Interviewer: What is the target, and where does the binder sit?

Designer: It is LarB, a nickel pincer cofactor biosynthesis protein from Methanopyri. A 93-residue minibinder lies across several of its helices and loops, on a surface mixing hydrophobic and charged side chains. All structures and binding effects here are computed rather than measured.

Interviewer: The target sequence is: MVMAEGKTPEQVSEALEALLRSEGIAIASRVDPELLDDLEIPEDADVEYDEAGRVLVLKDPEYEPPYRGGRVGAVAAGTSDLPYLSECATVLEALGIEVHTEIDVGVAGPHRLLAAVRRLRKFRPHAVVAAAGMDGTMPVALNAMLDVPVIGLPTPVGYGLGGSGEAALLGMLQSCSPGLVVVNVANGIGAAAAAVKIVRVCLEGEKPSKKPRNSRR

The starting binder is: GNPYFSPQQAAYIASDKDPAEYFHHIDTLQQAIAGLEGLRDGLIRLVRENEGDKGNRAAQHKVALPRQLIVRTEEDIMHLKVFLQRVQEAYNS

Predicted complex (target, then binder):
Amino acid sequence: MVMAEGKTPEQVSEALEALLRSEGIAIASRVDPELLDDLEIPEDADVEYDEAGRVLVLKDPEYEPPYRGGRVGAVAAGTSDLPYLSECATVLEALGIEVHTEIDVGVAGPHRLLAAVRRLRKFRPHAVVAAAGMDGTMPVALNAMLDVPVIGLPTPVGYGLGGSGEAALLGMLQSCSPGLVVVNVANGIGAAAAAVKIVRVCLEGEKPSKKPRNSRR
Amino acid sequence: GNPYFSPQQAAYIASDKDPAEYFHHIDTLQQAIAGLEGLRDGLIRLVRENEGDKGNRAAQHKVALPRQLIVRTEEDIMHLKVFLQRVQEAYNS
């Protein structure tokens, strides 16, 4: 993974090529369209760019995503949370994880919250990433409503109470809701990394046992 | 009126006369309310432990954000409780 912030286009290009050659996949975050235009991208790479999430994905054509069968729910309290959620979702999908997205799922809309929870339960996610600014109450409520791990992603979106994400972070951290984990403000990459770790553990547990069936039962 | 308290939306939830679906909706709303009540209680505790004496302006400024979050959390709890009541009333009508 390459964080493009504070690097020259040449530095980003070199890091991406090195990762692509060594791993078969290279992902850069914080890639604005202007930076993308200045990058040297290998001609033989499959290229995917998520402008909203500012994520660039390069793959060898023969790359095999390691987490096929993984399932993650991605929930945004409001449409302003989408860039941060998209950063997370794009990384997860690049690794072969199926992402089910719910948008505009704030606590002030209880009918939408119920409908989203029902769709999430049907999807059977291994984990859920919940992005919220403002006071951060949606991830707290969602964690109470679901029996799978919920990762809170505080966003720097809100009115009055610190558009820097402090209110959302405080609300999520002060929750008495067991099982809610919280990443740093605007850290869609960190949320993706946490979700991958959960998915990996879940997929390992789903593998068939090597013990032979005991026919004496 | 207020879209968060719409009797039509509560009626749509309650119109599923399968008792298992109705009770599932009720349980889900009750779980959300309990989660937010836990948050509110944690924030209240945070304020009490950190607010200092009433004349301590520095301590009072430190708890200004948690106090505002308590108010907003209580509003969200109220919205969910009113909606829960509307769903129950619609089912039992």

The first trial changes binder glutamate 21 to aspartate. What happens?

Designer: Glu21, on helix 2, only grazes target Arg118. Shortening it is predicted to weaken binding. The variant has no reliable pose, and so faint a contact hardly explains the loss.

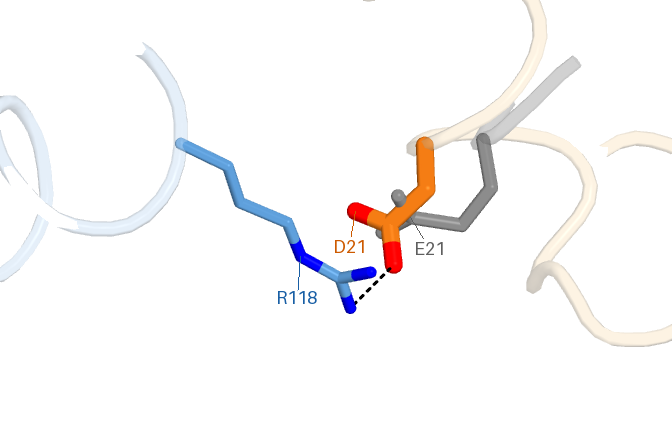
Glutamate 21 to aspartate beside target Arg118, with the old side chain gray, the new one orange and target residues blue. In every panel, a dashed line is a polar contact in that particular model; the discussion ignores those that don't recur across predictions.

Interviewer: What about threonine 28 to tyrosine with phenylalanine 83 to glutamine?

Designer: Thr28 touches target Leu114 and Met145 and hydrogen-bonds to Arg121, while Phe83, on helix 3, rests against target Pro110 and His111. Predicted binding is weaker, with no dependable pose. Tyrosine may crowd its site, or glutamine may sacrifice hydrophobic contact.

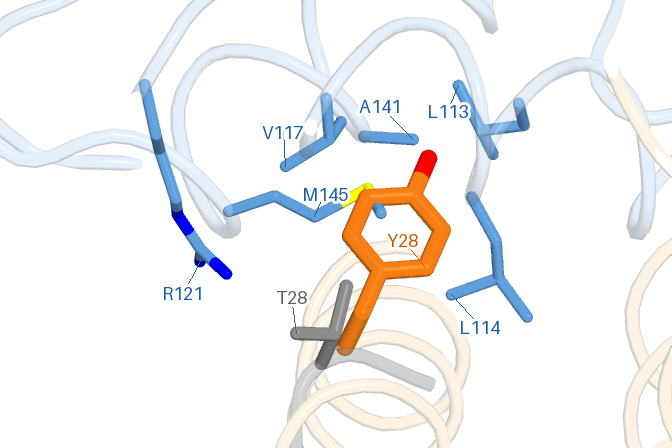
Threonine 28 to tyrosine, overlaid on the parent's pose near target Leu114, Arg121 and Met145.

Interviewer: And glutamine 9 to aspartate?

Designer: Gln9, on helix 1, leans against target His111. The edit is predicted to strengthen binding greatly, so this variant becomes the parent sequence, the base for further edits. Asp9 hydrogen-bonds to both the backbone and side chain of His111. Binder Gln8 and Tyr12 also gain contact with that histidine, and Tyr12 reaches target Leu114. The short carboxylate probably anchors helix 1.

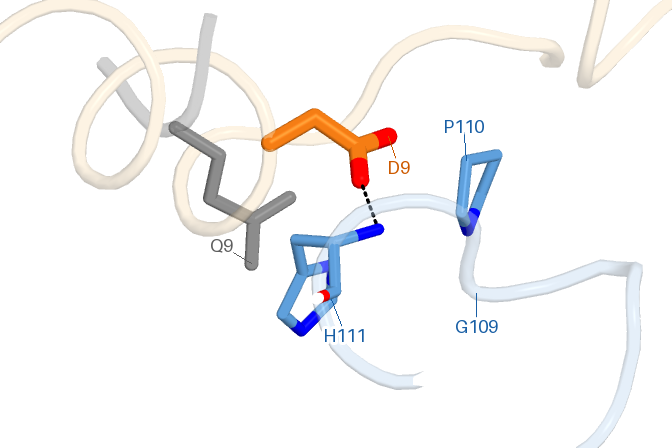
Glutamine 9 to aspartate, with target Gly109, Pro110 and His111.

Interviewer: How does histidine 24 to glutamate fare?

Designer: In this parent sequence, His24 on helix 2 has no lasting target contact. The variant is expected to be a stronger binder, and the edit is kept. Glu24 forms a salt bridge with target Arg121, so complementary charge is the likely reason.

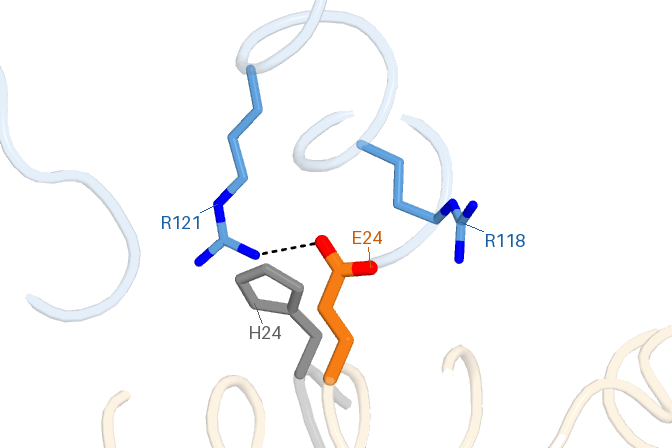
Histidine 24 to glutamate, near target Arg118 and Arg121.

Interviewer: What does changing leucine 36 to arginine do?

Designer: Leu36, on helix 2, nestles against target Thr137, Val140 and Ala141. Predicted binding is far weaker. No convincing pose emerges, plausibly because a long, charged side chain suits this mostly nonpolar patch poorly.

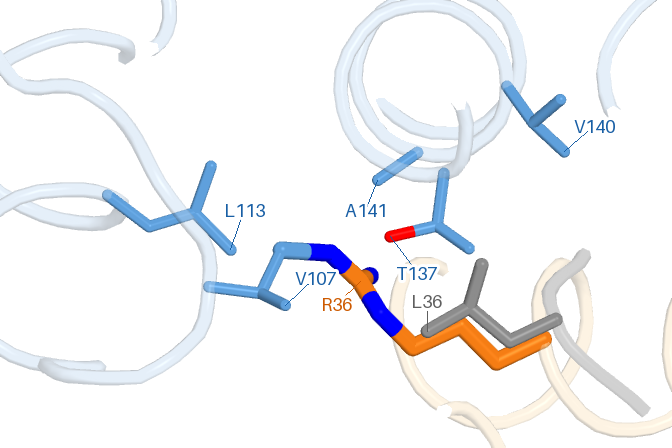
Leucine 36 to arginine, among target Thr137, Val140 and Ala141.

Interviewer: And histidine 79 to phenylalanine?

Designer: His79, on helix 3, lies against target Ala108. The edit is predicted to diminish binding sharply. Phe79 still touches Ala108, but binder Gln8 leaves target His111 and binder Glu24 loses its bridge to target Arg121, although binder Tyr22 gains contacts. The binder may sit differently, but the local contacts don't say why.

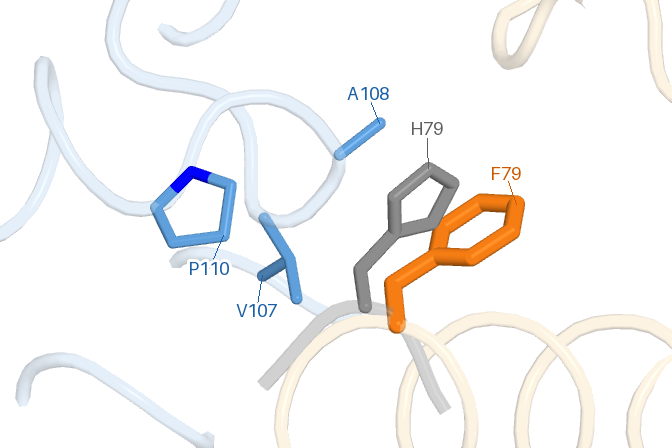
Histidine 79 to phenylalanine, beside target Val107, Ala108 and Pro110.

Interviewer: Suppose leucine 36 to glutamate comes with histidine 79 to valine?

Designer: Those replace the leucine against target Thr137, Val140 and Ala141 and the histidine against target Ala108. This is expected to be a much weaker binder, and its pose is uncertain. Burying a charge at 36 is a plausible cost, as with arginine, but valine may contribute too.

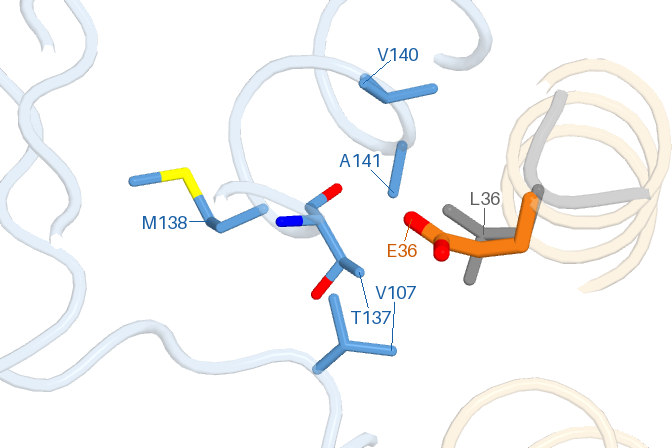
Leucine 36 to glutamate, overlaid on the parent's pose near target Thr137, Val140 and Ala141.

Interviewer: What about histidine 25 to tyrosine?

Designer: His25, on helix 2, contacts target Leu114. Tyrosine is predicted to weaken binding substantially. It keeps that contact, but target His111 loses a hydrogen bond from binder Asp9 and its contacts with binder Gln8 and Tyr12. The larger ring may nudge helix 1 out of place.

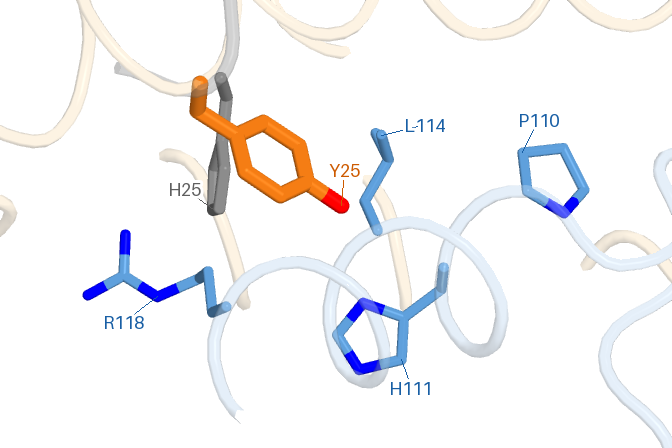
Histidine 25 to tyrosine, with target His111, Leu114 and Arg118.

Interviewer: And aspartate 9 to serine?

Designer: Asp9 holds target His111 by both backbone and side chain. With serine, predicted binding is weaker. Ser9 retains the side-chain hydrogen bond but not the backbone one, suggesting that a hydroxyl cannot do the work of a carboxylate here.

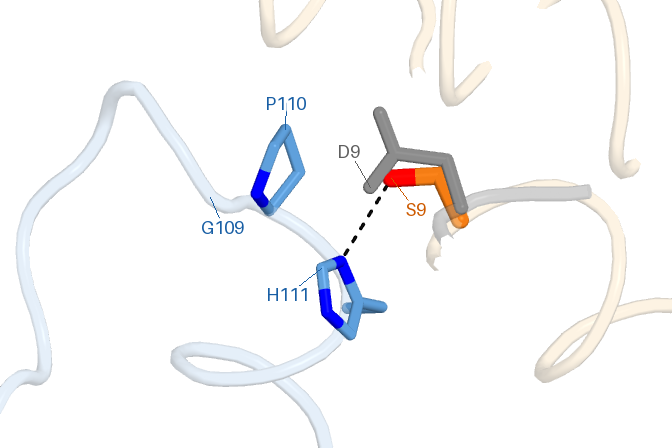
Aspartate 9 to serine, near target Gly109, Pro110 and His111.

Interviewer: This trial pairs tyrosine 12 to threonine with phenylalanine 83 to tyrosine. What follows?

Designer: Tyr12 touches target His111, and Phe83 covers target Pro110, His111 and Leu114. Together the edits are predicted to diminish binding greatly. Thr12 makes no stable contact, Tyr83 loses Leu114, and binder Gln8 slips off His111. Looser packing around that histidine may be responsible, though neither edit can be singled out.

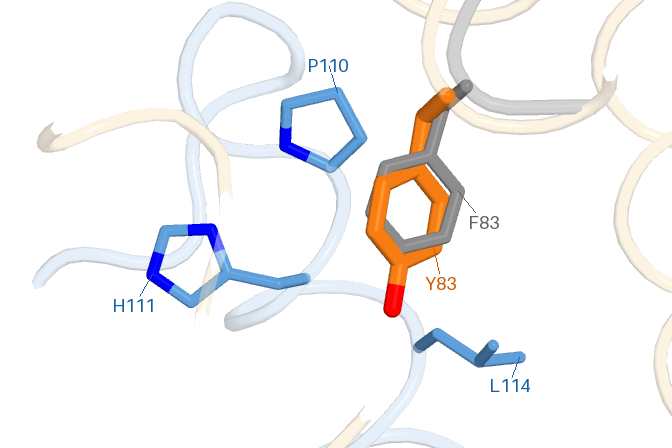
Phenylalanine 83 to tyrosine, beside target Pro110, His111 and Leu114.

Interviewer: How about histidine 79 to tyrosine?

Designer: His79 again starts against target Ala108. Predicted binding is essentially unchanged, and the parent sequence keeps histidine. Tyr79 preserves the contact, while binder Tyr12 and Gln68 pick up target Ala115 and Leu161, respectively. Given the phenylalanine result, a ring here may need a polar group.

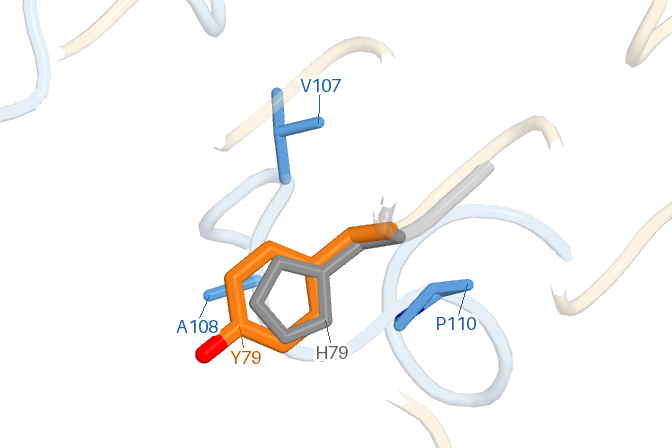
Histidine 79 to tyrosine, with target Val107, Ala108 and Pro110.

Interviewer: And serine 6 to valine with glutamate 24 to arginine?

Designer: Ser6, in a loop, just brushes target His111, while Glu24 pairs with target Arg121. The variant is expected to be a far weaker binder. Val6 finds no consistent partner, Arg24 puts positive charge beside Arg121, and binder His79 and Phe83 lose contacts. Repulsion is a likely factor, although valine's share is unknown.

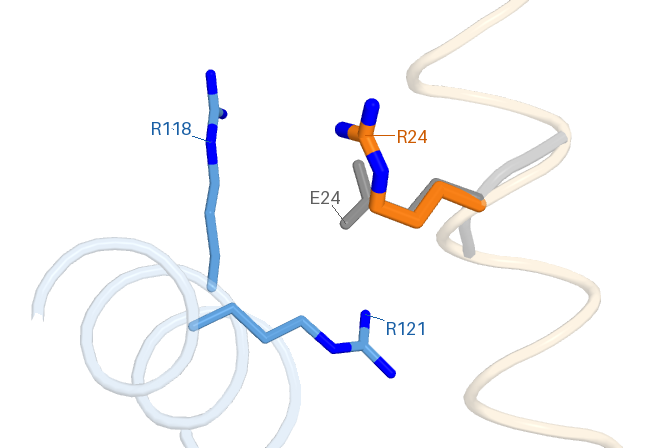
Glutamate 24 to arginine, near target Arg118 and Arg121.

Interviewer: What of aspartate 16 to leucine with threonine 28 to leucine?

Designer: Asp16, in a loop, scarcely reaches target Arg118. Thr28 contacts target Leu114 and Met145 and hydrogen-bonds to Arg121. The pair is predicted to boost binding, and both edits enter the parent sequence. Leu28 gives up the hydrogen bond but adds target Val117, and binder Tyr12 gains target Ala115. Leu16 has no persistent contact. Fuller hydrophobic packing at 28 could explain the gain, but neither edit appears alone.

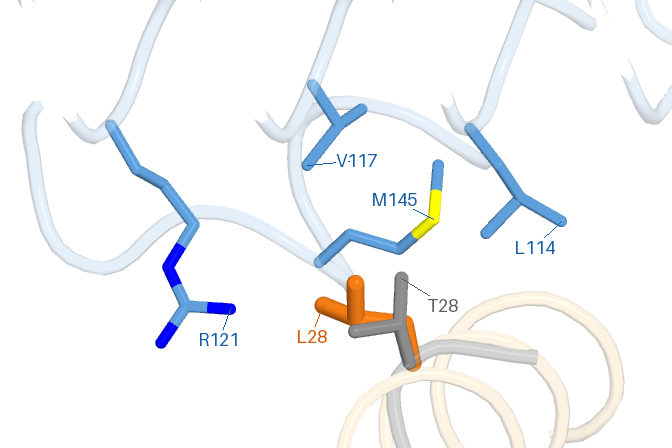
Threonine 28 to leucine, among target Leu114, Val117, Arg121 and Met145.

Interviewer: And tyrosine 12 to glutamine with leucine 36 to phenylalanine?

Designer: Tyr12 now spans target His111, Leu114 and Ala115, and Leu36 still meets target Thr137, Val140 and Ala141. Predicted binding is much weaker. Gln12 keeps only His111. Phe36 adds target Val107, but binder Leu39 loses Val140. Both edits may disturb the packing.

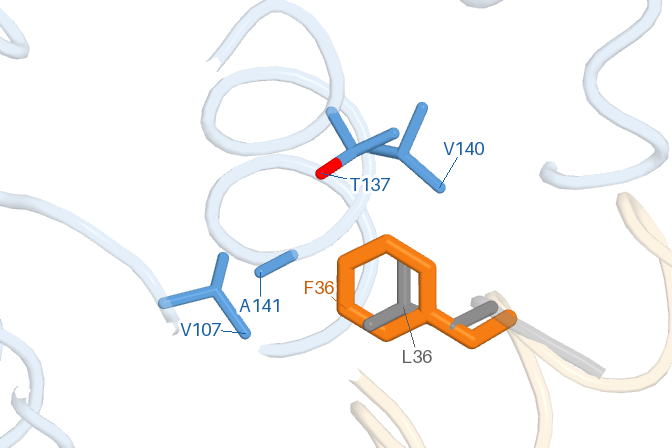
Leucine 36 to phenylalanine, with target Val107, Thr137, Val140 and Ala141.

Interviewer: What happens with leucine 46 to aspartate?

Designer: Leu46, far along helix 2, touches target Leu170 and Gln174. Predicted binding stays about the same, so the leucine remains. Asp46 only skims Gln174, which suggests that these contacts are peripheral and contribute little.

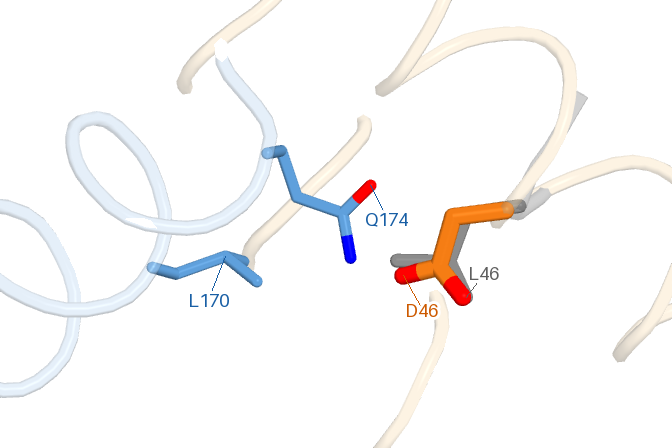
Leucine 46 to aspartate, beside target Leu170 and Gln174.

Interviewer: And leucine 36 to phenylalanine by itself?

Designer: Replacing that leucine against target Thr137, Val140 and Ala141 is predicted to weaken binding. The ring adds target Val107, and binder Gln31 reaches target Ala144, but binder Leu39 loses target Val140 and Ser175. The extra bulk probably displaces its neighbor. The paired trial cost more, implying that losing binder Tyr12 also mattered.

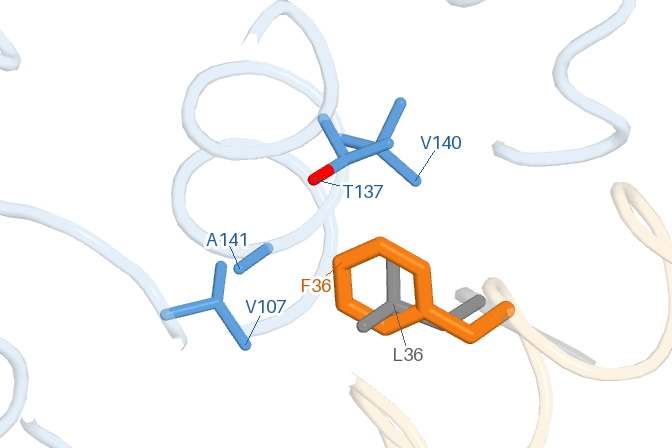
Leucine 36 to phenylalanine as a single edit, among target Val107, Thr137, Val140 and Ala141.

Interviewer: What does glutamate 21 to aspartate do in the current parent sequence?

Designer: Here Glu21 forms a salt bridge with target Arg118. The variant is expected to bind about equally well and is not carried forward. Asp21 keeps the bridge, so either acid seems to serve. The same edit weakened predicted binding in the starting design, showing that an edit's effect can depend on the surrounding sequence.

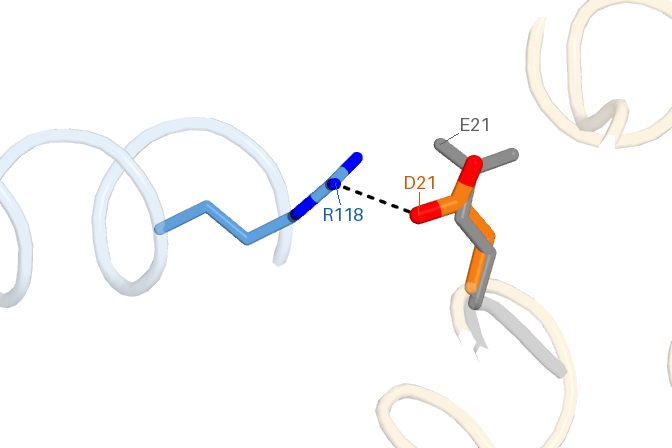
Glutamate 21 to aspartate, next to target Arg118.

Interviewer: Which design comes out best overall?

Designer: The one carrying glutamine 9 to aspartate, aspartate 16 to leucine, histidine 24 to glutamate and threonine 28 to leucine. Its predicted binding is far stronger than the starting design's, and its interface is modelled with confidence.

Its sequence is: GNPYFSPQDAAYIASLKDPAEYFEHIDLLQQAIAGLEGLRDGLIRLVRENEGDKGNRAAQHKVALPRQLIVRTEEDIMHLKVFLQRVQEAYNS

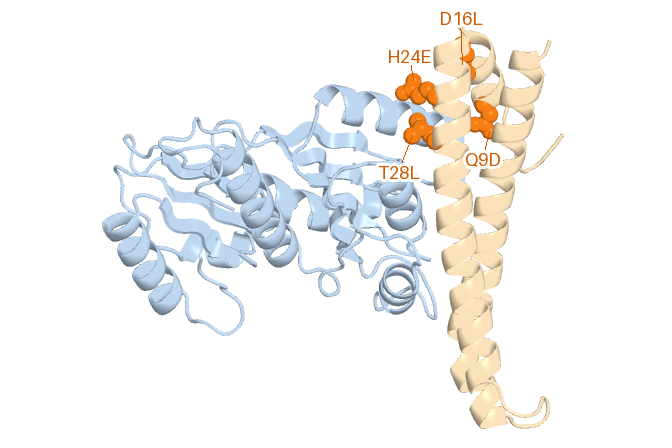
The whole final complex, with the target pale blue, the binder pale orange and side chains that differ from the start as orange spheres.

Interviewer: So what does this target want from a binder?

Designer: The predictions favor aspartate at binder position 9 to hydrogen-bond with target His111, with binder Tyr12, His25 and Phe83 around the target's His111 and Leu114. They favor acids facing the target's Arg118 and Arg121: glutamate at 24 and, in the final setting, either acid at 21. Leucine suits the nonpolar patch at 36 and probably at 28, though that gain is shared with the edit at 16. Position 79 accepts histidine or tyrosine, and 46 tolerates aspartate.

They disfavor charge or extra bulk at 36, tyrosine at 25 and phenylalanine at 79. Paired edits also suggest avoiding positive charge at 24 and smaller polar side chains in place of the rings at 12 and 83.